# Reading a nanobody interface on an archaeal VapC toxin

The surface this nanobody covers is formed by two mostly helical stretches of its target, an archaeal VapC family toxin from a type II toxin-antitoxin system. The patch mixes aromatic, aliphatic and charged side chains and includes a short loop.

Target sequence: MPYVYDTYAVLEYLSGNRRYARYFEEDYGFLTVLNLMEVYYAVLTRFGEEAAEEAYSAAATFLLEFGEEDVKEAMKLRFKLRRRGLNISYADALGYHLSLKLKVKFLTGDIVFKGLENVKFVR

Starting nanobody: EVQLVESGGGLVQPGGSLTLSCAASGFTFSLYIMAWYRQAPGKKRELVAYIYGDGKTFYMKSVKGRFTISRDNAKNSVYLQMNSLRAEDTAVYYCAAVRLGIDEEYWGQGTLVTVSS

Modelled complex:
């Protein structure tokens, strides 16, 4: 069963967290360039450019392209959720939108999503 | 309460060997990247080596081939085997636990390694 991954799940998997291994190795999934941006930066600031390049390359194998309408729909979704007191990042808003559009679950460790539809919460 | 406790530092002659250990408690050890950093007098703290929860490793260029990082998840411990030591390896060595995504870092108090004749 495919997933759309949040950045936290990707970083946990790349760091060897066995809790996430099945979602990347047995199942499959997708992420966006916004997730790649966050992965690169998180690794870069802690372990430098060579490590960041490796992490980026590994995560890029899951890259899903999106269009202008996805951007607009994701931001409208974020606006709607914010009015309900749920504050999510731009990358998560895009990922969650894509998960709803593709009818696959959004894999996340962010508690903000725990009560939302179409979510696989793993922490 | 999170604790990282380094041990194994000391005085060693150039060309000698030393093993540093770091015992961890207060968190789920296997979820964290474990790293060794060092700080020489008057210098910025620098990365030496790190090891992922699944055993994947990385080494600073100046120590590659001489130092080996390893971990034992069952004992909540990380190790740094240092061979062919040089005077420029003299520093306080710090154990760190890192969880990516700009999570909290945890640090030990450090253990002094002095490489001198």
């Amino acid at each position: 069963m495919p997933y759309v991954y949040d950045t936290y799940a990707v970083l946990e998997y790349l760091s060897g967290n066995r809790r996430y291994a099945r979602y990347f190795e047995e199942d499959y999934g997708f992420l966006t360039v916004l997730n790649l941006m966050e992965v690169y930066y998180a690794v870069l600031t802690r372990f430098g450019e060579e490590a960041a390049e490796e992490a980026y390359s590994a995560a890029a194998t899951f890259l899903l392209e999106f269009g202008e309408e996805d951007v607009k729909e994701a931001m409208k979704l974020r606006f709607k959720l914010r009015r309900r007191g749920l504050n999510i990042s731009y990358a998560d808003a895009l990922g969650y939108h894509l998960s709803l559009k593709l009818k696959v679950k959004f894999l996340t460790g962010d508690i903000v999503f725990k009560g939302l539809e179409n979510v696989k919460f793993v922490r | 309460e999170v604790q990282l406790v380094e041990s194994g530092g000391g005085l060693v002659q150039p060309g000698g060997s030393l093993t540093l250990s770091c015992a961890a408690s207060g968190f789920t050890f296997s979820l964290y990247i474990m790293a060794w950093y060092r700080q020489a007098p008057g210098k910025k703290r620098e990365l030496v080596a790190y090891i992922y929860g699944d055993g994947k490793t990385f080494y600073m260029k100046s120590v590659k081939g001489r130092f080996t990082i390893s971990r034992d998840n069952a004992k909540n411990s990380v190790y740094l085997q240092m061979n062919s030591l040089r005077a420029e390896d003299t520093a306080v060595y710090y154990c760190a636990a890192v969880r990516l995504g700009i999570d909290e870092e945890y640090w030990g108090q450090g253990t002094l390694v002095t490489v001198s004749s």

All structures and effects on binding described here are computed, not measured. Each variant is compared with the parent, the best design up to that point. Numbering runs sequentially along each chain, and residues belong to the nanobody unless marked as the target's.

## 1. D54N+D103E

Q: What happens when one aspartate becomes an amide and another is lengthened?

A: Predicted affinity decreases with D54N+D103E. In the parent, D54 of CDR2 rests against target G16, and the backbone of D103 in CDR3 hydrogen-bonds to target R46. The variant cannot be placed reliably, and neither replacement can be blamed individually.

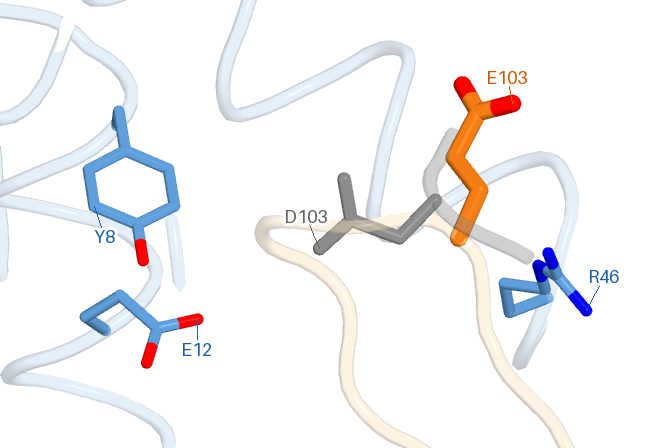
D103E near target Y8, E12 and R46, with the old side chain gray, the new one orange and target residues blue. Each close-up shows one of several predicted models, with close polar atoms joined by dashes; the text counts only contacts that most of the models share.

## 2. I102T

Q: How does a smaller, polar side chain fare at this CDR3 position?

A: I102T is predicted to be neutral. I102 has no consistent target contact, whereas the T102 backbone hydrogen-bonds to target R46, and L100 gains packing on target V43. These additions bring no clear advantage, so isoleucine stays.

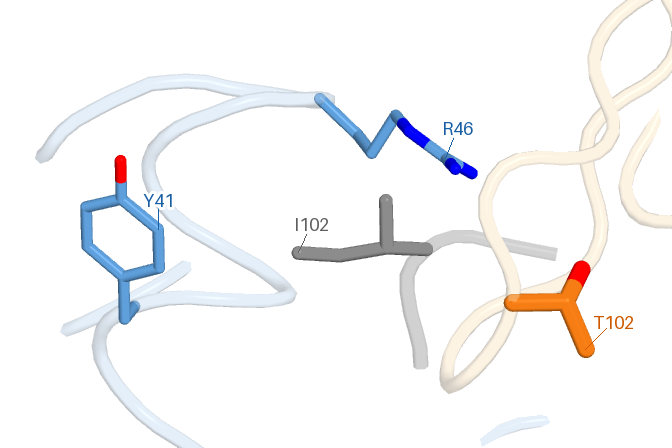
I102T with target Y41 and R46.

## 3. I33K+E105S

Q: What follows from adding a charge in CDR1 and removing one in CDR3?

A: I33K+E105S scores far below the parent. I33 normally lies against target S15 and F47, while E105 forms a salt bridge with target R46. No dependable binding mode emerges for the variant. Burying a lysine could be costly, though the loss of glutamate may also contribute.

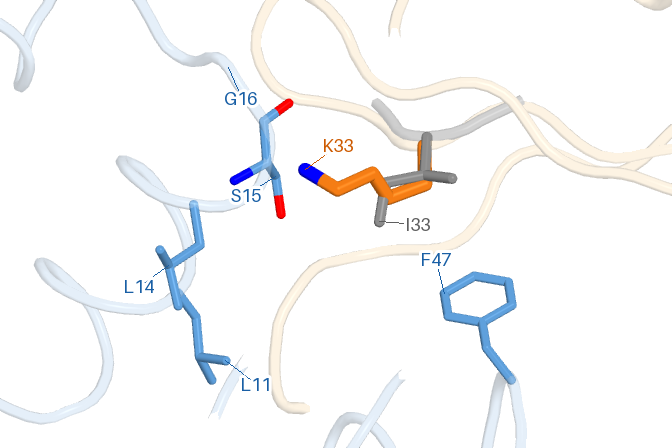
I33K laid onto the parent's pose, near target L14, S15 and F47.

## 4. V98K+L100W

Q: How do lysine and tryptophan compare with two aliphatic CDR3 residues?

A: V98K+L100W is expected to reduce affinity sharply. Both original residues pack against target R46 and F47, and L100 also reaches target L11. The variant's placement is uncertain, but positive charge beside an arginine and crowding by a large ring are both plausible causes.

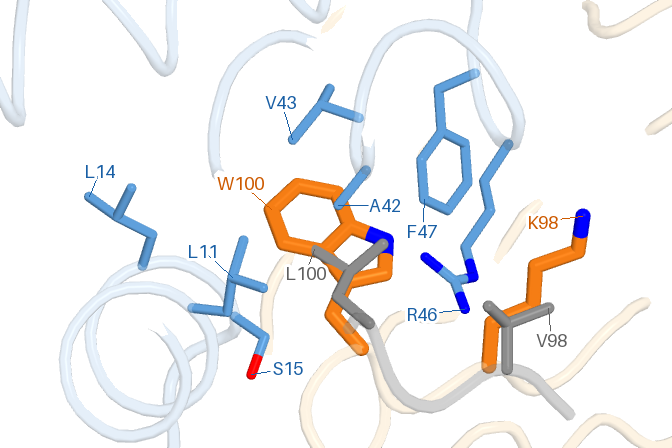
V98K+L100W with target L11, V43, R46 and F47.

## 5. R99Y+L100I

Q: What is the effect of exchanging arginine for tyrosine and leucine for its isomer?

A: The modelled interface deteriorates severely with R99Y+L100I. The parent pairs R99 with target E12 and sets L100 among target L11, R46 and F47; the variant finds no convincing orientation. Tyrosine cannot form that salt bridge and isoleucine branches closer to the backbone, so either could be responsible.

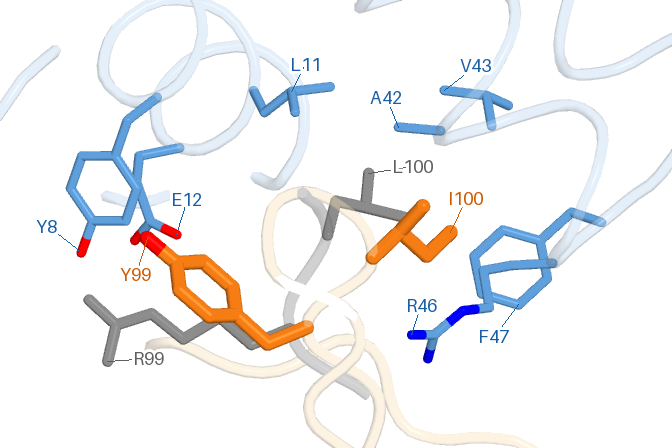
R99Y+L100I laid onto the parent's pose, near target L11, E12, R46 and F47.

## 6. D103G

Q: Does removing the side chain at position 103 matter?

A: D103G leaves predicted affinity about the same and is not kept. Glycine preserves the hydrogen bond to target R46. That bond comes from the nanobody's backbone, which probably explains the tolerance.

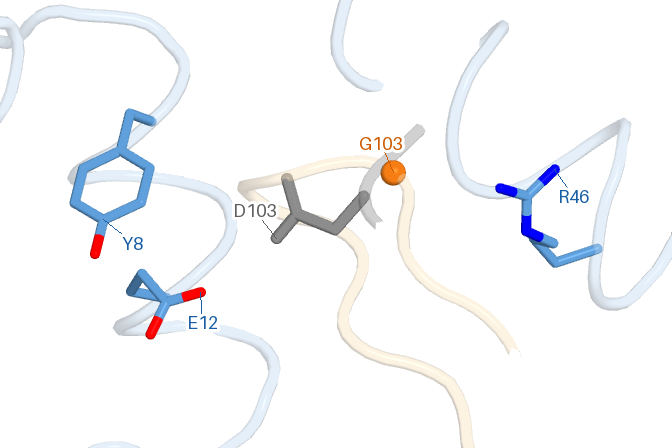
D103G with target Y8, E12 and R46.

## 7. I102Y

Q: What does an aromatic ring do at position 102?

A: I102Y is predicted to be deleterious. The parent's isoleucine has no persistent target partner, yet with tyrosine the complex becomes uncertain. The contacts do not explain this, although the tolerance of threonine suggests a size limit.

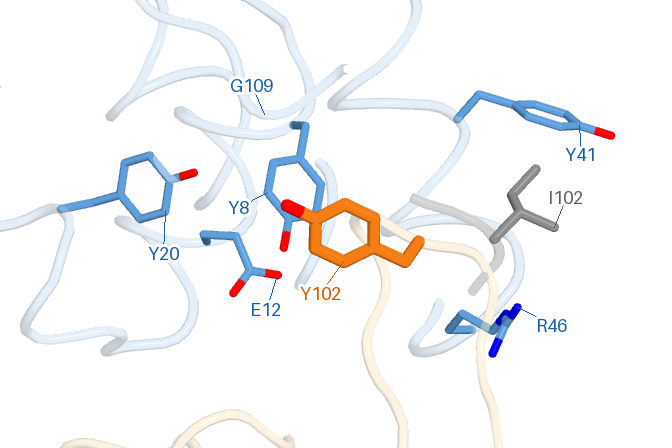
I102Y laid onto the parent's pose, near target Y8, Y41 and R46.

## 8. L100N

Q: How does an amide of similar size compare with leucine?

A: Predicted affinity decreases steeply with L100N. Leucine's packing against target L11, R46 and F47 gives way to a poorly defined complex. This single replacement shows the position's importance, probably because a largely nonpolar site cannot repay an amide for the water it sheds.

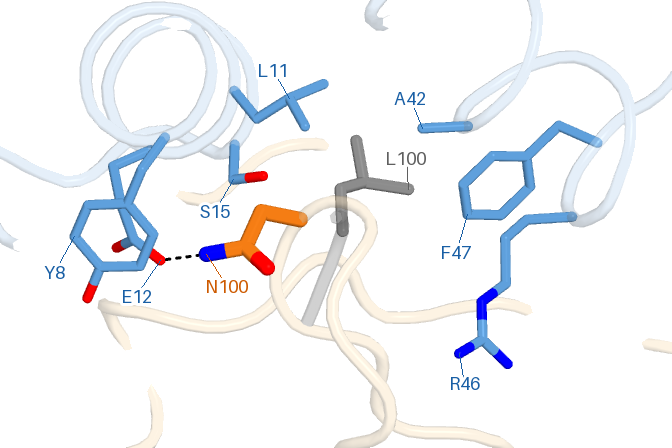
L100N with target L11, A42, R46 and F47.

## 9. K56R

Q: What comes of swapping one positive residue for another in CDR2?

A: K56R scores level with the parent, so lysine stays. A salt bridge to target E54 is traded for a hydrogen bond to the backbone of target L14, and the two may be of similar value.

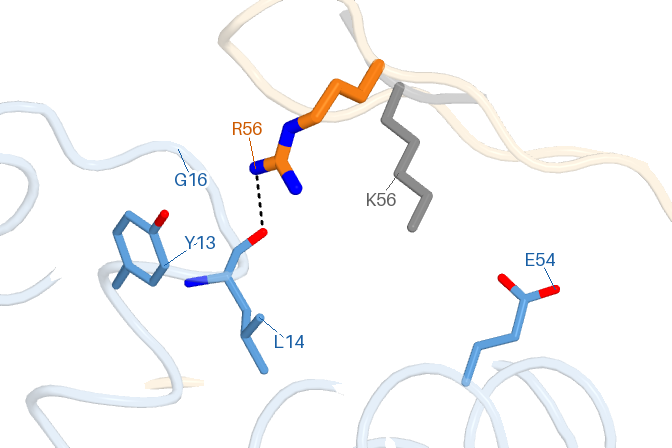
K56R with target L14 and E54.

## 10. G101S

Q: What happens when a CDR3 glycine acquires a small hydroxyl side chain?

A: Predicted affinity increases, and G101S becomes the parent. Glycine only grazes target L11, whereas serine packs against target Y8 and E12 and hydrogen-bonds to the latter. It appears to fill spare room while giving the glutamate a polar partner.

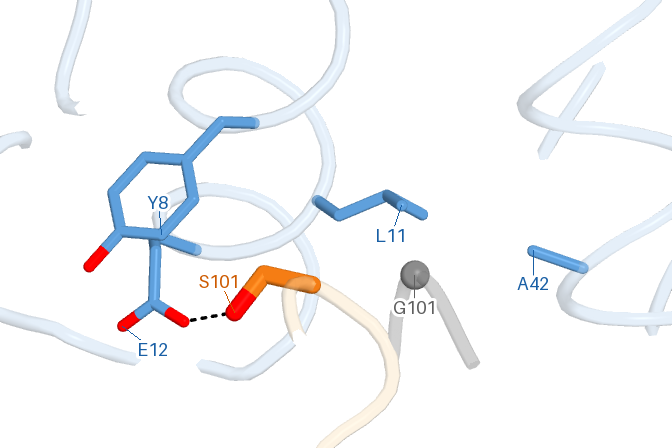
G101S with target Y8, L11 and E12.

## 11. D54Y+V98Y

Q: How does the design respond to new tyrosines in CDR2 and CDR3?

A: D54Y+V98Y is predicted to be strongly deleterious. D54 sits against target G16, and V98 against target R46 and F47, but the variant has no trustworthy placement. Either ring might be too large for its site.

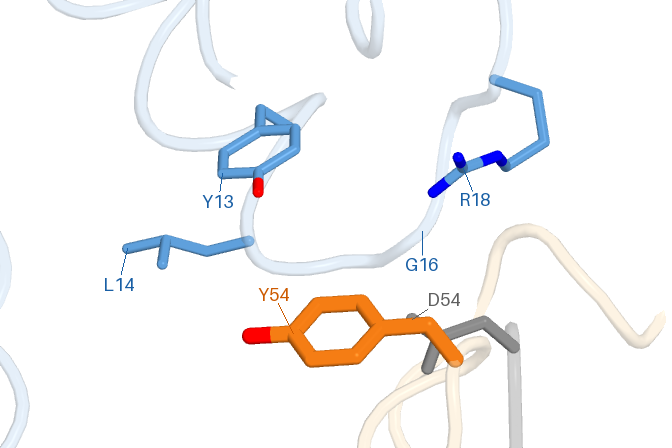
D54Y with target Y13, L14, G16 and R18.

## 12. A35W

Q: What results from greatly enlarging a CDR1 alanine?

A: A35W scores below the parent. Alanine just brushes target F47, while tryptophan packs against target R46 and F47. However, framework Y37 loses its hydrogen bond to the backbone of target R46, suggesting that the added bulk disturbs the neighbouring fit.

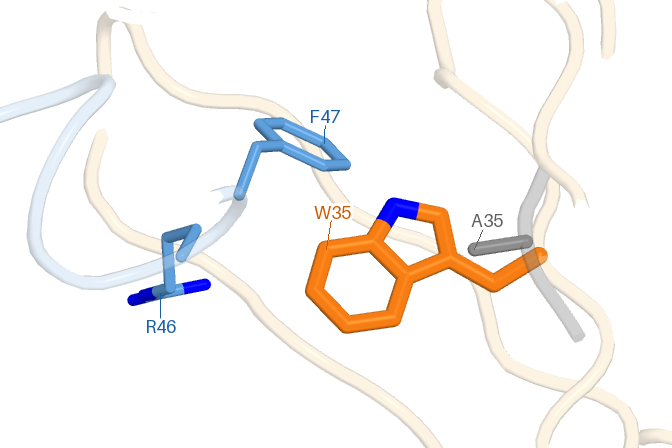
A35W with target R46 and F47.

## 13. Y52R+G53F

Q: What do arginine and phenylalanine do side by side in CDR2?

A: The modelled interface improves greatly, and Y52R+G53F is carried forward. R52 keeps tyrosine's packing on target L14 and S15 and adds a hydrogen bond to the backbone of target L14. F53 retains glycine's backbone-to-backbone bond with target S15 while covering target S15, G16 and N17.

Elsewhere, F58 gains packing on target E50 and A51, and L31 loses touch with target N17. Both covering the loop and bonding to the backbone could help, but their shares cannot be separated here.

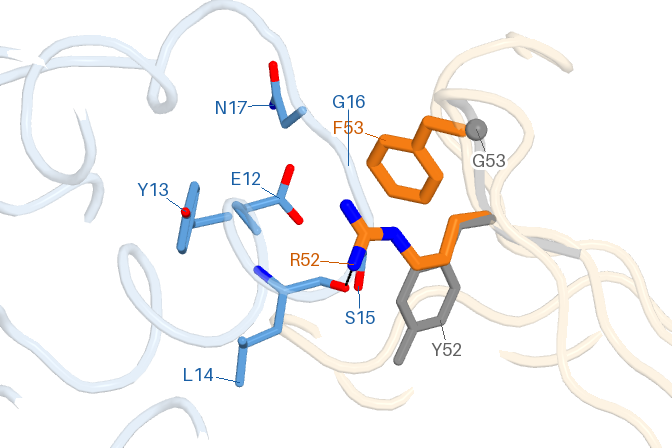
Y52R+G53F with target L14, S15, G16 and N17.

## 14. I33F

Q: How does an aromatic side chain compare with an aliphatic one at position 33?

A: I33F is expected to reduce affinity greatly. Both residues pack against target S15 and F47, and R99 even gains a hydrogen bond to target Y8. The contacts leave the result unexplained; a poor match in shape is one possibility.

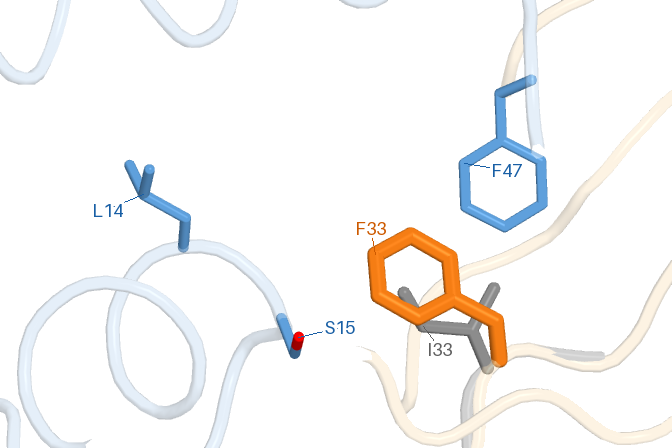
I33F with target L14, S15 and F47.

## 15. F58S

Q: What follows when a CDR2 phenylalanine becomes serine?

A: With F58S, predicted affinity decreases. The ring lies against target E50 and A51, whereas serine makes no lasting contact, presumably because it is too short to reach that helix.

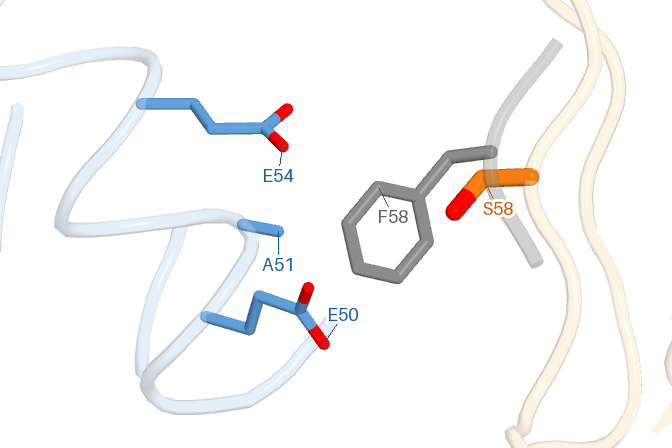
F58S with target E50, A51 and E54.

## 16. S101M

Q: How does a longer, nonpolar side chain fare at position 101?

A: The modelled interface deteriorates with S101M. Methionine still meets target Y8 and reaches target L11, but gives up serine's packing and hydrogen bond with target E12. New packing by R52 on target G16 and L100 on target V43 does not compensate, suggesting that the polar contact matters more.

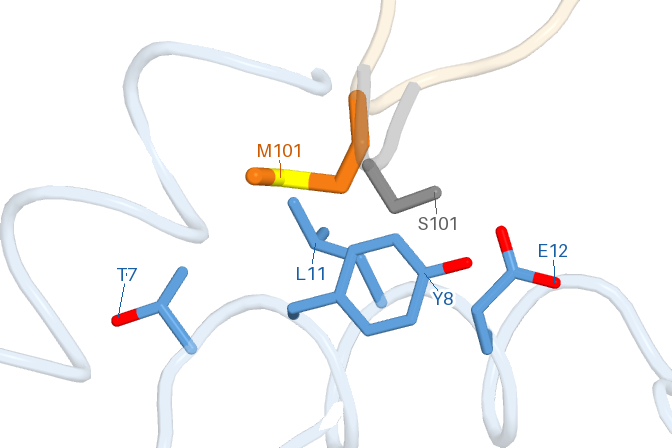
S101M with target Y8, L11 and E12.

## 17. E105W

Q: What happens when tryptophan replaces a CDR3 glutamate?

A: E105W is predicted to be neutral and is not kept. The salt bridge with target R46 disappears, but packing on that residue remains. Aromatic rings can interact favorably with arginine, which may offset the lost charge pair.

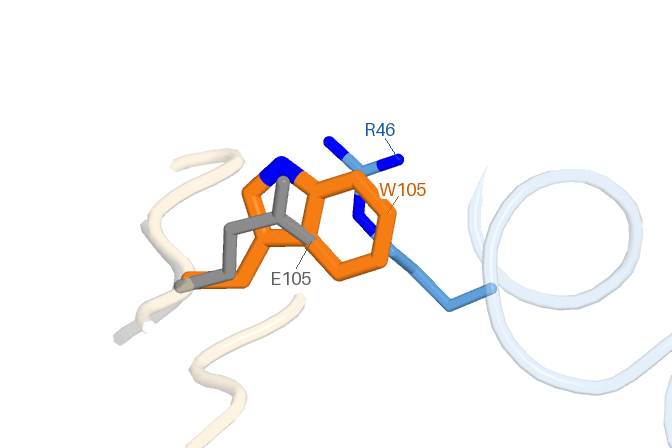
E105W with target R46.

## 18. F53I

Q: How does a branched aliphatic residue compare with the ring at position 53?

A: F53I is expected to enhance affinity and becomes the parent. Isoleucine keeps the backbone bond to target S15 and the packing across target S15, G16 and N17. Y50 gains contact with target A51, and R99 a hydrogen bond to target Y8, so the smaller residue may let the nanobody settle more closely.

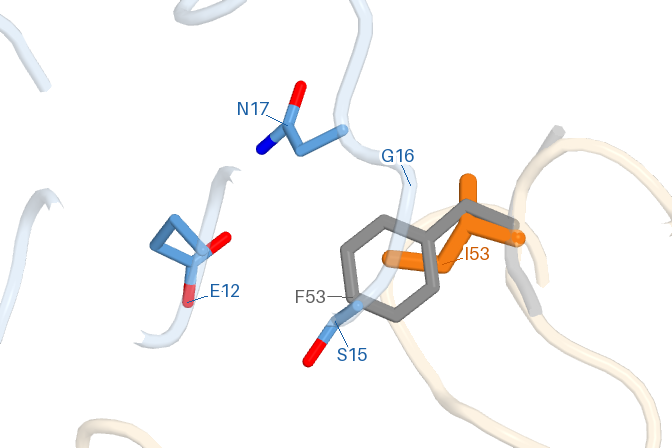
F53I with target S15, G16 and N17.

## 19. R52V

Q: What does a short, nonpolar residue do at position 52?

A: R52V scores below the parent. Valine maintains packing on target S15 but loses the hydrogen bond to the backbone of target L14. Arginine's reach and hydrogen-bond donors probably account for the difference.

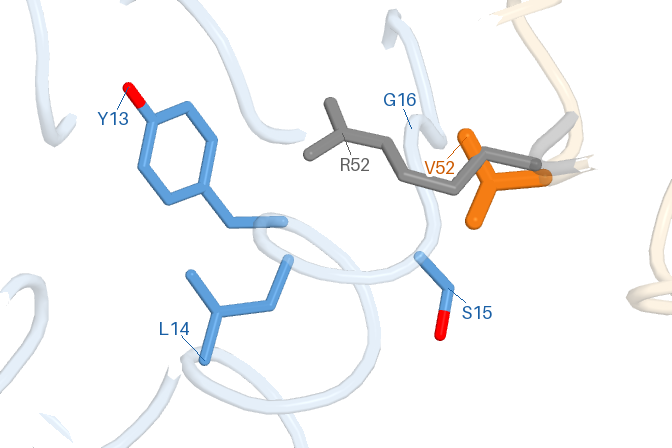
R52V with target Y13, L14, S15 and G16.

## The resulting design

The best design is G101S+Y52R+G53I relative to the start. It scores far above the starting nanobody, and its interface is predicted with confidence.

Final sequence: EVQLVESGGGLVQPGGSLTLSCAASGFTFSLYIMAWYRQAPGKKRELVAYIRIDGKTFYMKSVKGRFTISRDNAKNSVYLQMNSLRAEDTAVYYCAAVRLSIDEEYWGQGTLVTVSS

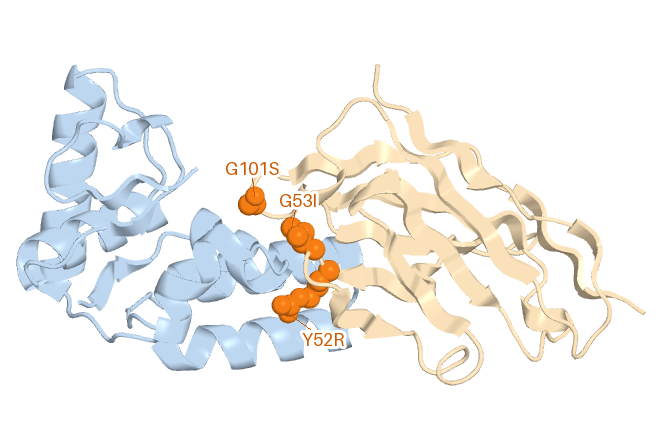
The whole final complex, with the target pale blue, the nanobody pale orange and side chains that differ from the start as orange spheres.

## What this target wants from a binder

Around target F47, the predictions favor aliphatic I33, V98 and L100, accompanied by L47 and Y50. Single replacements support I33 and L100 most directly, along with the ring of F58 against target E50.

At target L14 to N17, they favor a long hydrogen-bond donor at position 52 and a hydrophobic residue at 53, with isoleucine ahead of phenylalanine. Target E12 is matched by positive R99 and small, polar S101. Target R46 is met by Y37, D103 and E105, although the neutral D103G and E105W variants suggest that either charge alone is dispensable.

The predictions disfavor an amide at position 100, aromatic bulk at 33, 35 or 102, methionine at 101, and short side chains at 52 or 58. Extra contacts alone do not ensure higher predicted affinity, especially when they cost an existing hydrogen bond.